Scientist: The binder covers a face of bacterial barstar made of helices and loops, with an acidic patch, several arginines and some exposed aromatic rings.

The target is: MREKFIIDGARFDTIEGFFCEVDEVFTKDLTFRTGHNLDAYNDILRGGFGRHERGEPIAILWKNAAKSRSDFGYPATAKYCEDKLKRCHPLNRDIVKKQIIDALNEIGPTLMDEIIEITLYDKRSGHDCTLEFEE

The starting minibinder is: GLYAAVWYLDEVVIAEFSGDSVTVEAEGKTIEVTRELITEEGREFARYRLYLDGELVGEVVTDPDDLPSVHADDYGLSVMDYEEN

Modelled complex:
């Protein structure tokens, strides 16, 4: 059976808060601090250095998901990309600028959509997650 | 200090950077990670490179304060720290 993990949208309002929830839920017992970014979230889901083994099937229940969808809609997506533009390598500037424009025009994926994409859609490197929402 | 969680196939190894590099063995392969500070347009970045048996297989360039990742099907790297400097 799948080991169950709970992400609680009531515990965070921001993307940084989401990464803190990930720390609490998936890597609480790890003595090392993982990155607060979506790539590190992807790594954590694969397992092997947190509360589950590499490749272990897990089940995620996202509580208060309606709040999270509101928190991580297009305005938050635009802000996330604006913050990324300040730190990104010069080769990525034009791509990030387009992401900002798209988010302001409500085009493309939201931040919530990207988190779901990472969680559910395996890049062949081996995480195996189910995701259920409790609104 | 900085640490690397590196993996190949089913084996994950966590090791501390010794200066600008770390070398581990996993599943009979030698994995090396290097970290190099570079300057682009007057701003400092960190370039991480991942080598598998001496072959460059991954690279990421990021803000020096970031803890980045390199993703691939059979191998990868997640940079971590133990405590803040």
């Amino acid at each position: 059976m799948r080991e169950k993990f709970i992400i609680d949208g009531a515990r965070f309002d921001t993307i940084e808060g989401f990464f803190c929830e990930v720390d609490e839920v998936f890597t609480k017992d790890l003595t090392f601090r993982t990155g607060h970014n979506l790539d590190a979230y992807n790594d954590i889901l694969r397992g092997g250095f947190g509360r589950h083994e590499r490749g272990e099937p897990i089940a995620i229940l996202w509580k208060n998901a309606a709040k999270s969808r509101s928190d991580f809609g297009y305005p938050a997506t635009a802000k996330y990309c604006e913050d990324k533009l300040k730190r990104c390598h010069p080769l990525n500037r034009d791509i990030v600028k387009k992401q900002i424009i798209d988010a302001l025009n409500e085009i493309g994926p939201t931040l919530m959509d990207e988190i779901i994409e990472i969680t559910l859609y395996d890049k062949r490197s081996g995480h195996d997650c189910t995701l259920e929402f409790e609104e | 200090g900085l640490y690397a969680a590196v993996w190949y196939l089913d084996e994950v190894v966590i090791a501390e950077f010794s200066g600008d590099s770390v070398t581990v063995e996993a599943e009979g392969k030698t994995i090396e990670v290097t970290r190099e500070l570079i300057t682009e347009e007057g701003r400092e970045f960190a370039r991480y490179r991942l080598y598998l048996d001496g072959e460059l297989v991954g690279e990421v360039v990021t803000d020096p304060d970031d803890l980045p990742s390199v993703h691939a099907d059979d191998y990868g790297l997640s940079v971590m720290d133990y405590e803040e400097n």

Colleague: Every structure and outcome here is computed, so effects on binding are informed guesses rather than measurements.

Scientist: What does L9M/F45L do to the starting binder?

Colleague: It ranks far lower. Binder F45 rests against target H89 and P90, whereas leucine only grazes that region. M9 loses a backbone hydrogen bond to target R54, and binder D63 loses its salt bridge to target R87. Losing the broad ring may matter, though neither substitution is isolated.

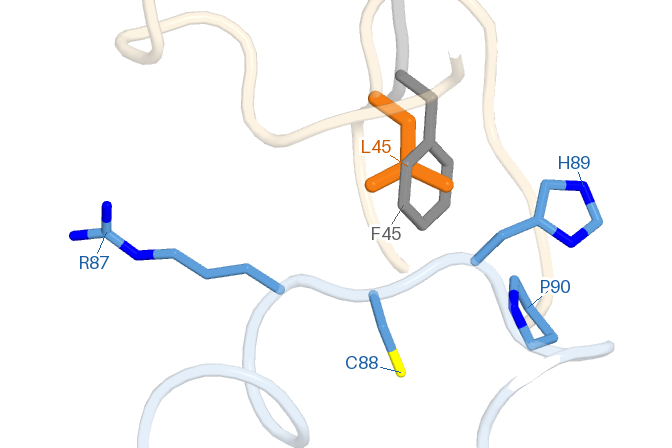
F45L beside target R87, H89 and P90, with the old side chain gray, the new orange and the target blue. Throughout, dashed lines are the polar contacts of just the one model drawn; some don't hold up in repeat predictions, and the text doesn't count them.

Scientist: And L9G/E84A?

Colleague: The ranking hardly moves. G9 keeps the backbone bond to target R54 and adds one to R46, which suggests the leucine side chain is dispensable. Binder position 84 makes no lasting contact either way.

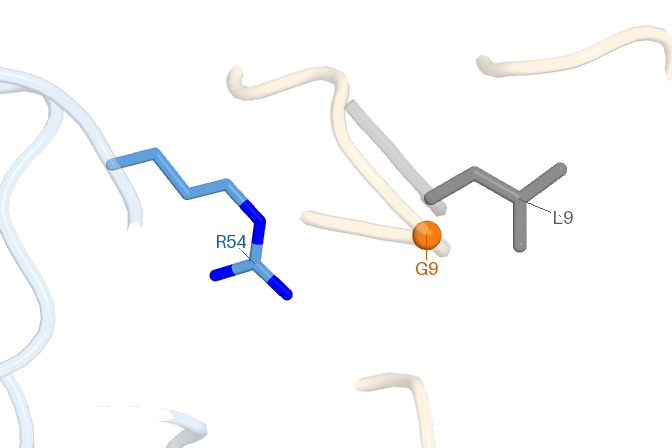
L9G beside target R54.

Scientist: What about L9R/K29R?

Colleague: It also ranks about level. R9 merely brushes target R46 and R54, position 29 stays out of contact, and binder E83 gains a backbone bond to target T31. Position 9 seems tolerant, which points toward F45L in the first trial.

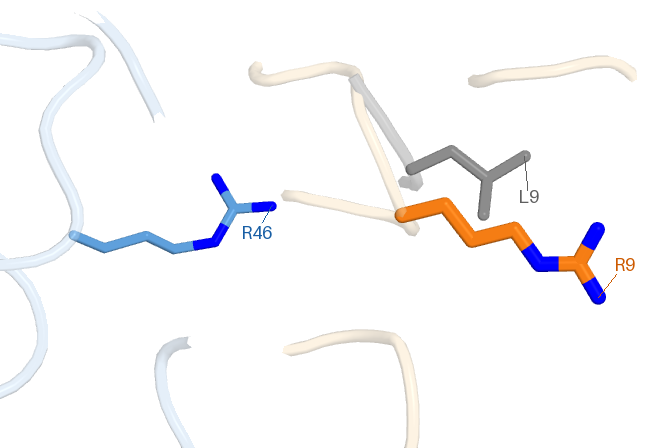
L9R beside target R46.

Scientist: How does I14M/E84K fare?

Colleague: Predicted binding is essentially unchanged. Methionine, also hydrophobic, lies against target F32 as isoleucine does, and K84 finds no steady partner. The backbone bond to target R54 shifts from binder L9 to D10.

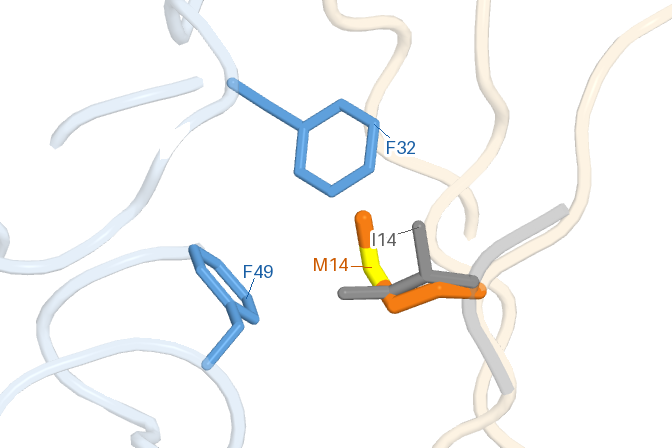
I14M with target F32 and F49.

Scientist: What happens with E41R/L67F?

Colleague: It ranks far lower, with no reliable placement on the target. Binder E41 normally touches target P90 and pairs with R93, so arginine could turn attraction into repulsion. Binder L67, which sits against target G35 and bonds to N37 through its backbone, also becomes bulkier.

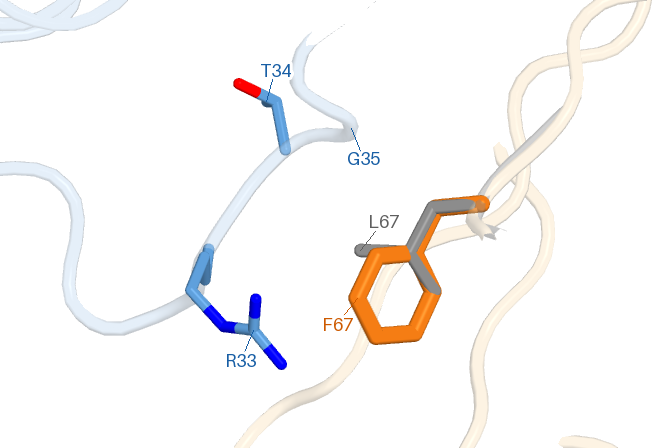
L67F near target R33, T34 and G35.

Scientist: And Y3N/S69D?

Colleague: Predicted binding weakens sharply, and the binding position becomes uncertain. In the starting design, Y3 leans on target F32, while S69 touches target D39 and hydrogen-bonds to D43. Aspartate plausibly repels those acids, and asparagine gives up an aromatic contact.

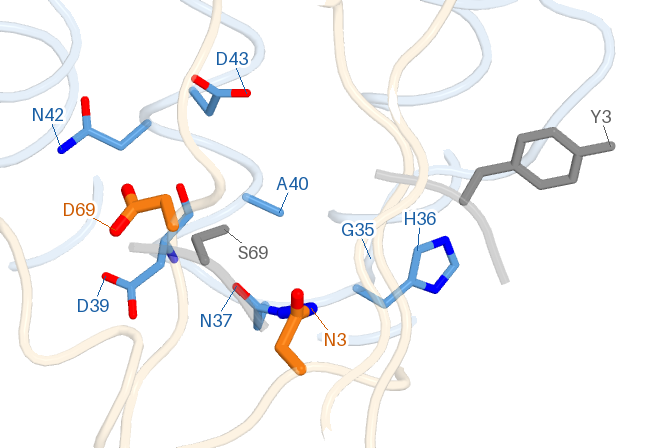
S69D and Y3N, with target residues including D39 and D43.

Scientist: What comes of D66N/D81N?

Colleague: It ranks lower. Neutralizing these binder acids removes their salt bridges to target R87 and R33, respectively. N66 hydrogen-bonds to target N37 instead and N81 keeps its backbone bond to R33, but these apparently don't compensate.

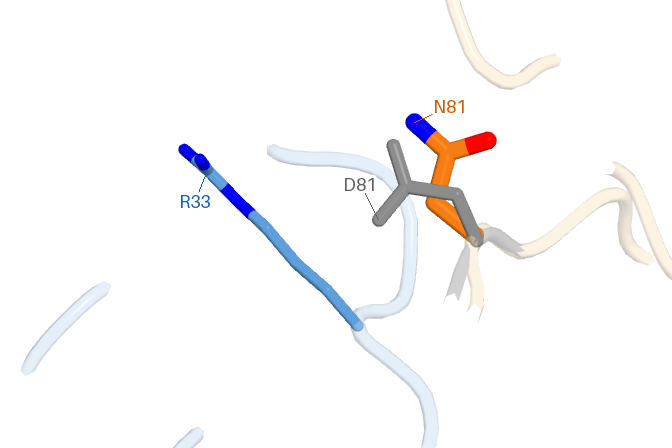
D81N beside target R33.

Scientist: How about Y3F/L67F?

Colleague: This is predicted to weaken binding. F3 still meets target F32, and F67 keeps leucine's contacts with target G35 and N37, so the contacts don't explain the drop. F67 can evidently fit, hinting that E41R contributes to the earlier loss of placement.

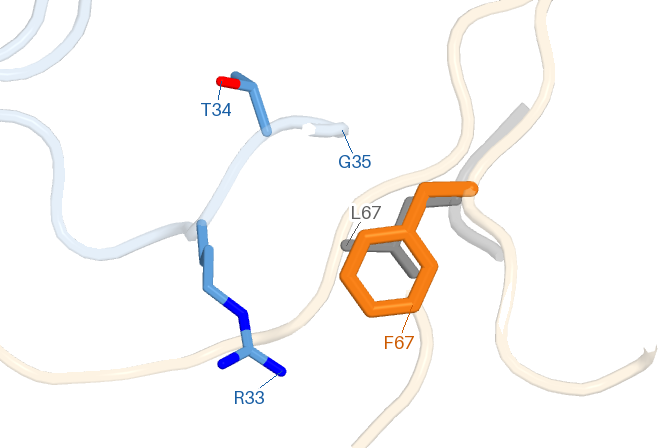
L67F beside target R33, T34 and G35.

Scientist: What does R43L/L67V give?

Colleague: A far lower rank, without a dependable bound arrangement. Binder R43 hydrogen-bonds to the backbone of target K86 and R87, which a leucine side chain cannot do. Valine also shortens the side chain next to target G35, so either could be responsible.

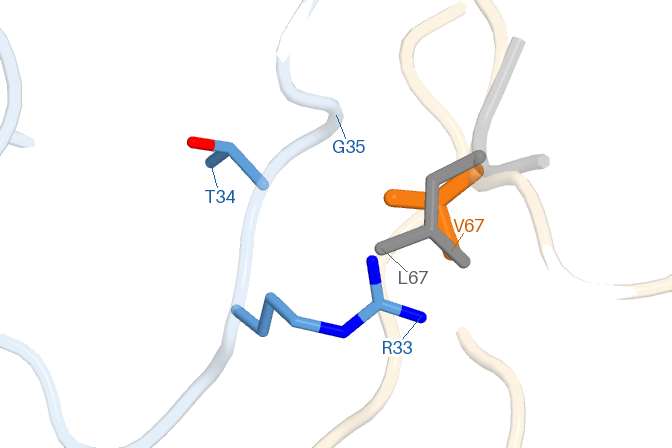
L67V near target R33, T34 and G35.

Scientist: And V61I/H71R?

Colleague: It ranks higher and becomes the current lead. I61 touches target H89, as valine does. Binder H71 hydrogen-bonds to target D43 and the D39 backbone; arginine keeps the backbone bond, forms salt bridges with both acids and reaches target R124 and S125. Charge pairing may outweigh repulsion from R124, though isoleucine could contribute too.

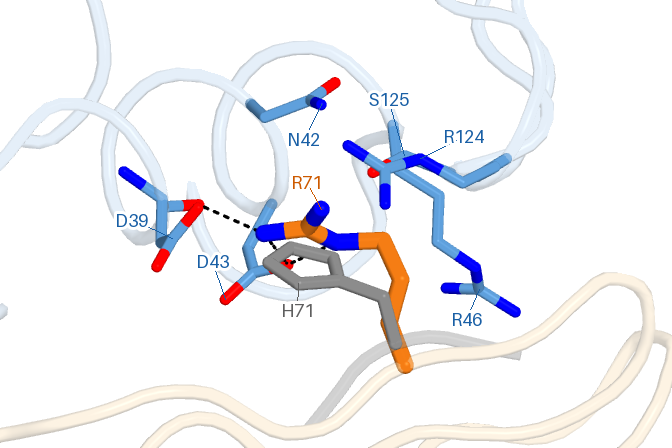
H71R among target D39, D43, R124 and S125.

Scientist: Starting from that lead, what does A5T/R71E do?

Colleague: It is predicted to weaken binding greatly. E71 gives up the salt bridges and puts negative charge near target D43, the likely cost. Binder W7 also loses contact with D43, while T5 gains a contact with target F49 that alanine lacks.

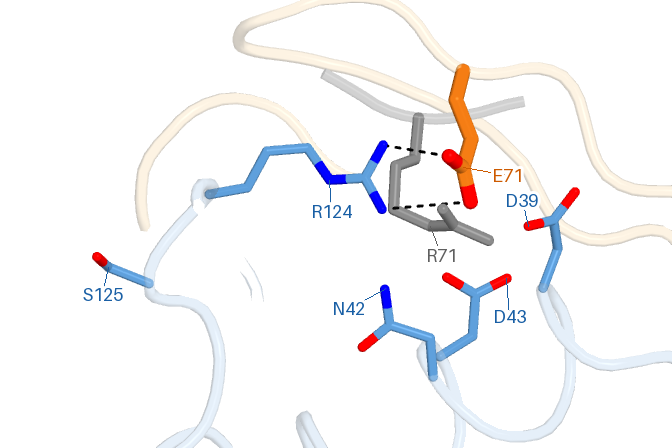
R71E near target D39 and D43.

Scientist: What about D10N/E40K?

Colleague: It falls far below the current lead and has no trustworthy docking position. Asparagine removes the charge that pairs binder D10 with target R54. Binder E40 lies against target H89, and lysine brings positive charge to an arginine-rich region. Both could hurt.

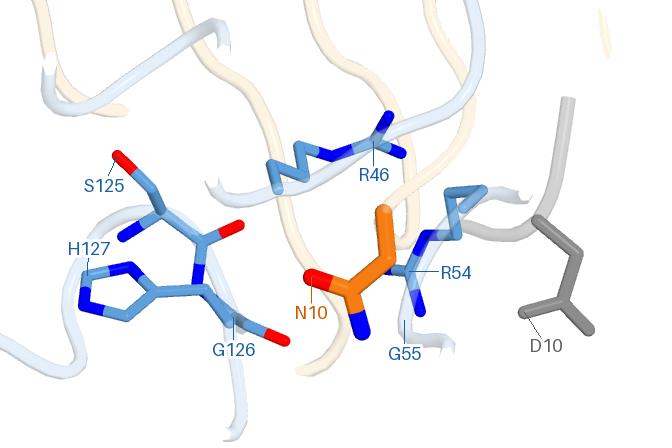
D10N overlaid on the earlier design's pose, near target R46 and R54.

Scientist: How does I61R/L77Y turn out?

Colleague: It ranks much lower, again with placement unresolved. A long, charged arginine may fit poorly where binder I61 meets target H89. Binder L77 only skims target D43, and tyrosine might crowd that spot.

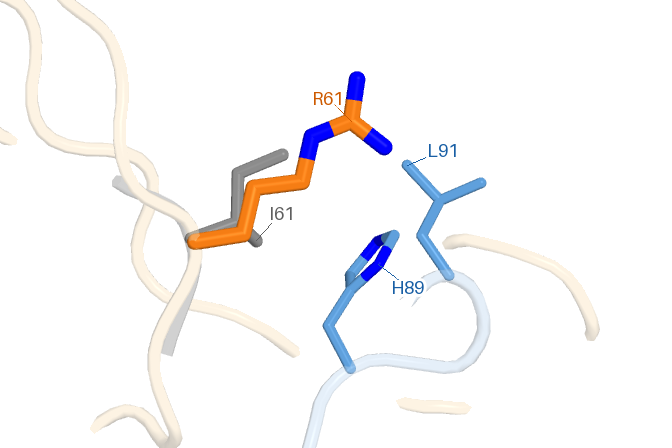
I61R overlaid on the earlier design's pose, near target H89 and L91.

Scientist: And V12W/E40N?

Colleague: Predicted binding drops steeply, and no convincing complex emerges. Binder V12 lightly touches target R46, G48 and F49, where tryptophan may be too large. E40, beside target H89, loses its charge. Both trials replacing it fare badly, but each includes another substitution.

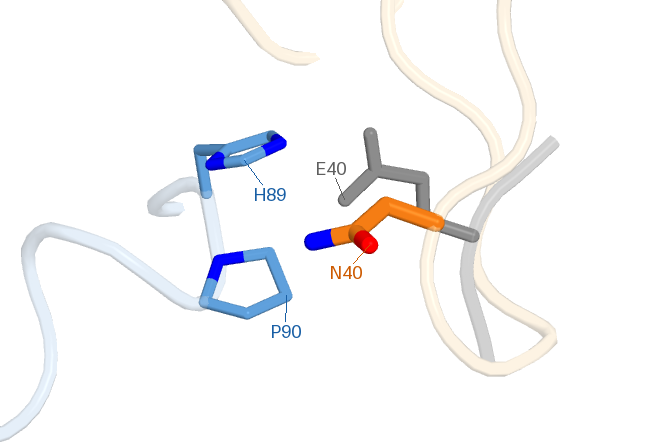
E40N overlaid on the earlier design's pose, near target H89 and P90.

Scientist: What follows from R43Q/L67I?

Colleague: The design ranks far lower. The shorter Q43 loses arginine's hydrogen bond to the target K86 backbone. I67 keeps leucine's contacts and adds target T34, so suspicion falls on position 43, although binder R71 also loses contact with target N42 and S125.

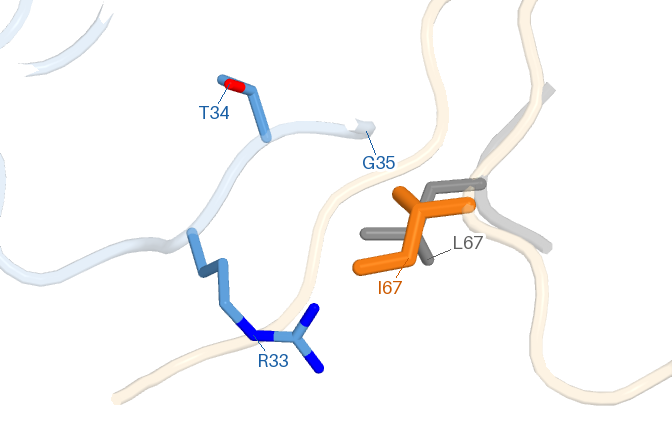
L67I beside target R33, T34 and G35.

Scientist: And I14A/E84R?

Colleague: It is predicted to strengthen binding greatly and becomes the current lead. A14 releases target F32, and position 84, previously without a steady contact, now lays arginine against that ring. Binder W7 gains target F49, R54 and a hydrogen bond to the G47 backbone, while binder Y3 leaves F32 and D10 loses its salt bridge. Alanine may make room for this rearrangement, but the substitutions aren't tested separately.

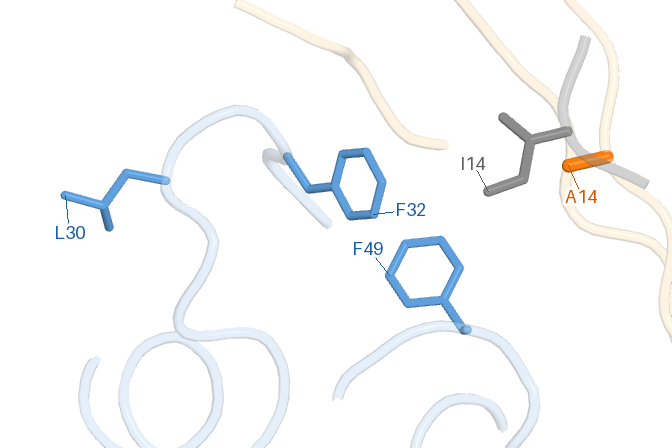
I14A with target L30, F32 and F49.

Scientist: Which design ranks highest overall?

Colleague: That one, carrying I14A/V61I/H71R/E84R. It ranks far above the start, with a confidently predicted interface.

Its sequence is: GLYAAVWYLDEVVAAEFSGDSVTVEAEGKTIEVTRELITEEGREFARYRLYLDGELVGEVITDPDDLPSVRADDYGLSVMDYERN

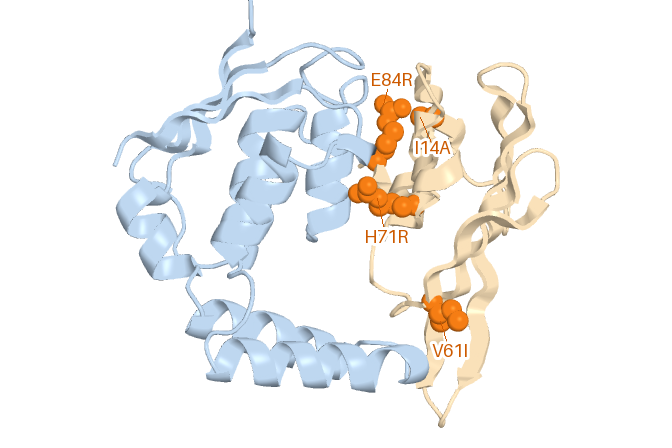
The final complex, with the target pale blue, the binder pale orange and side chains that differ from the start as orange spheres.

Scientist: So what does this target want from a binder?

Colleague: The predictions favor broad side chains around target F32 and F49, supplied by binder W7, M80, Y82 and R84, with a small residue at 14. Target H89 and P90 suit an aromatic at binder 45 and a branched hydrophobe at 61. Binder R43 reaches the neighboring target backbone, and acids at 40, 41, 63 and 66 meet target H89, R93 and R87.

Near the acidic patch, they favor small hydrogen-bond donors at binder 69 and 78 facing target D43, plus arginine at 71, which ends up pairing with target D122 and S125. They argue against acids at 69 or 71, positive charge at 40, 41 or 61, and replacing R43 or L67. Because substitutions come in pairs, each single-position preference remains an inference.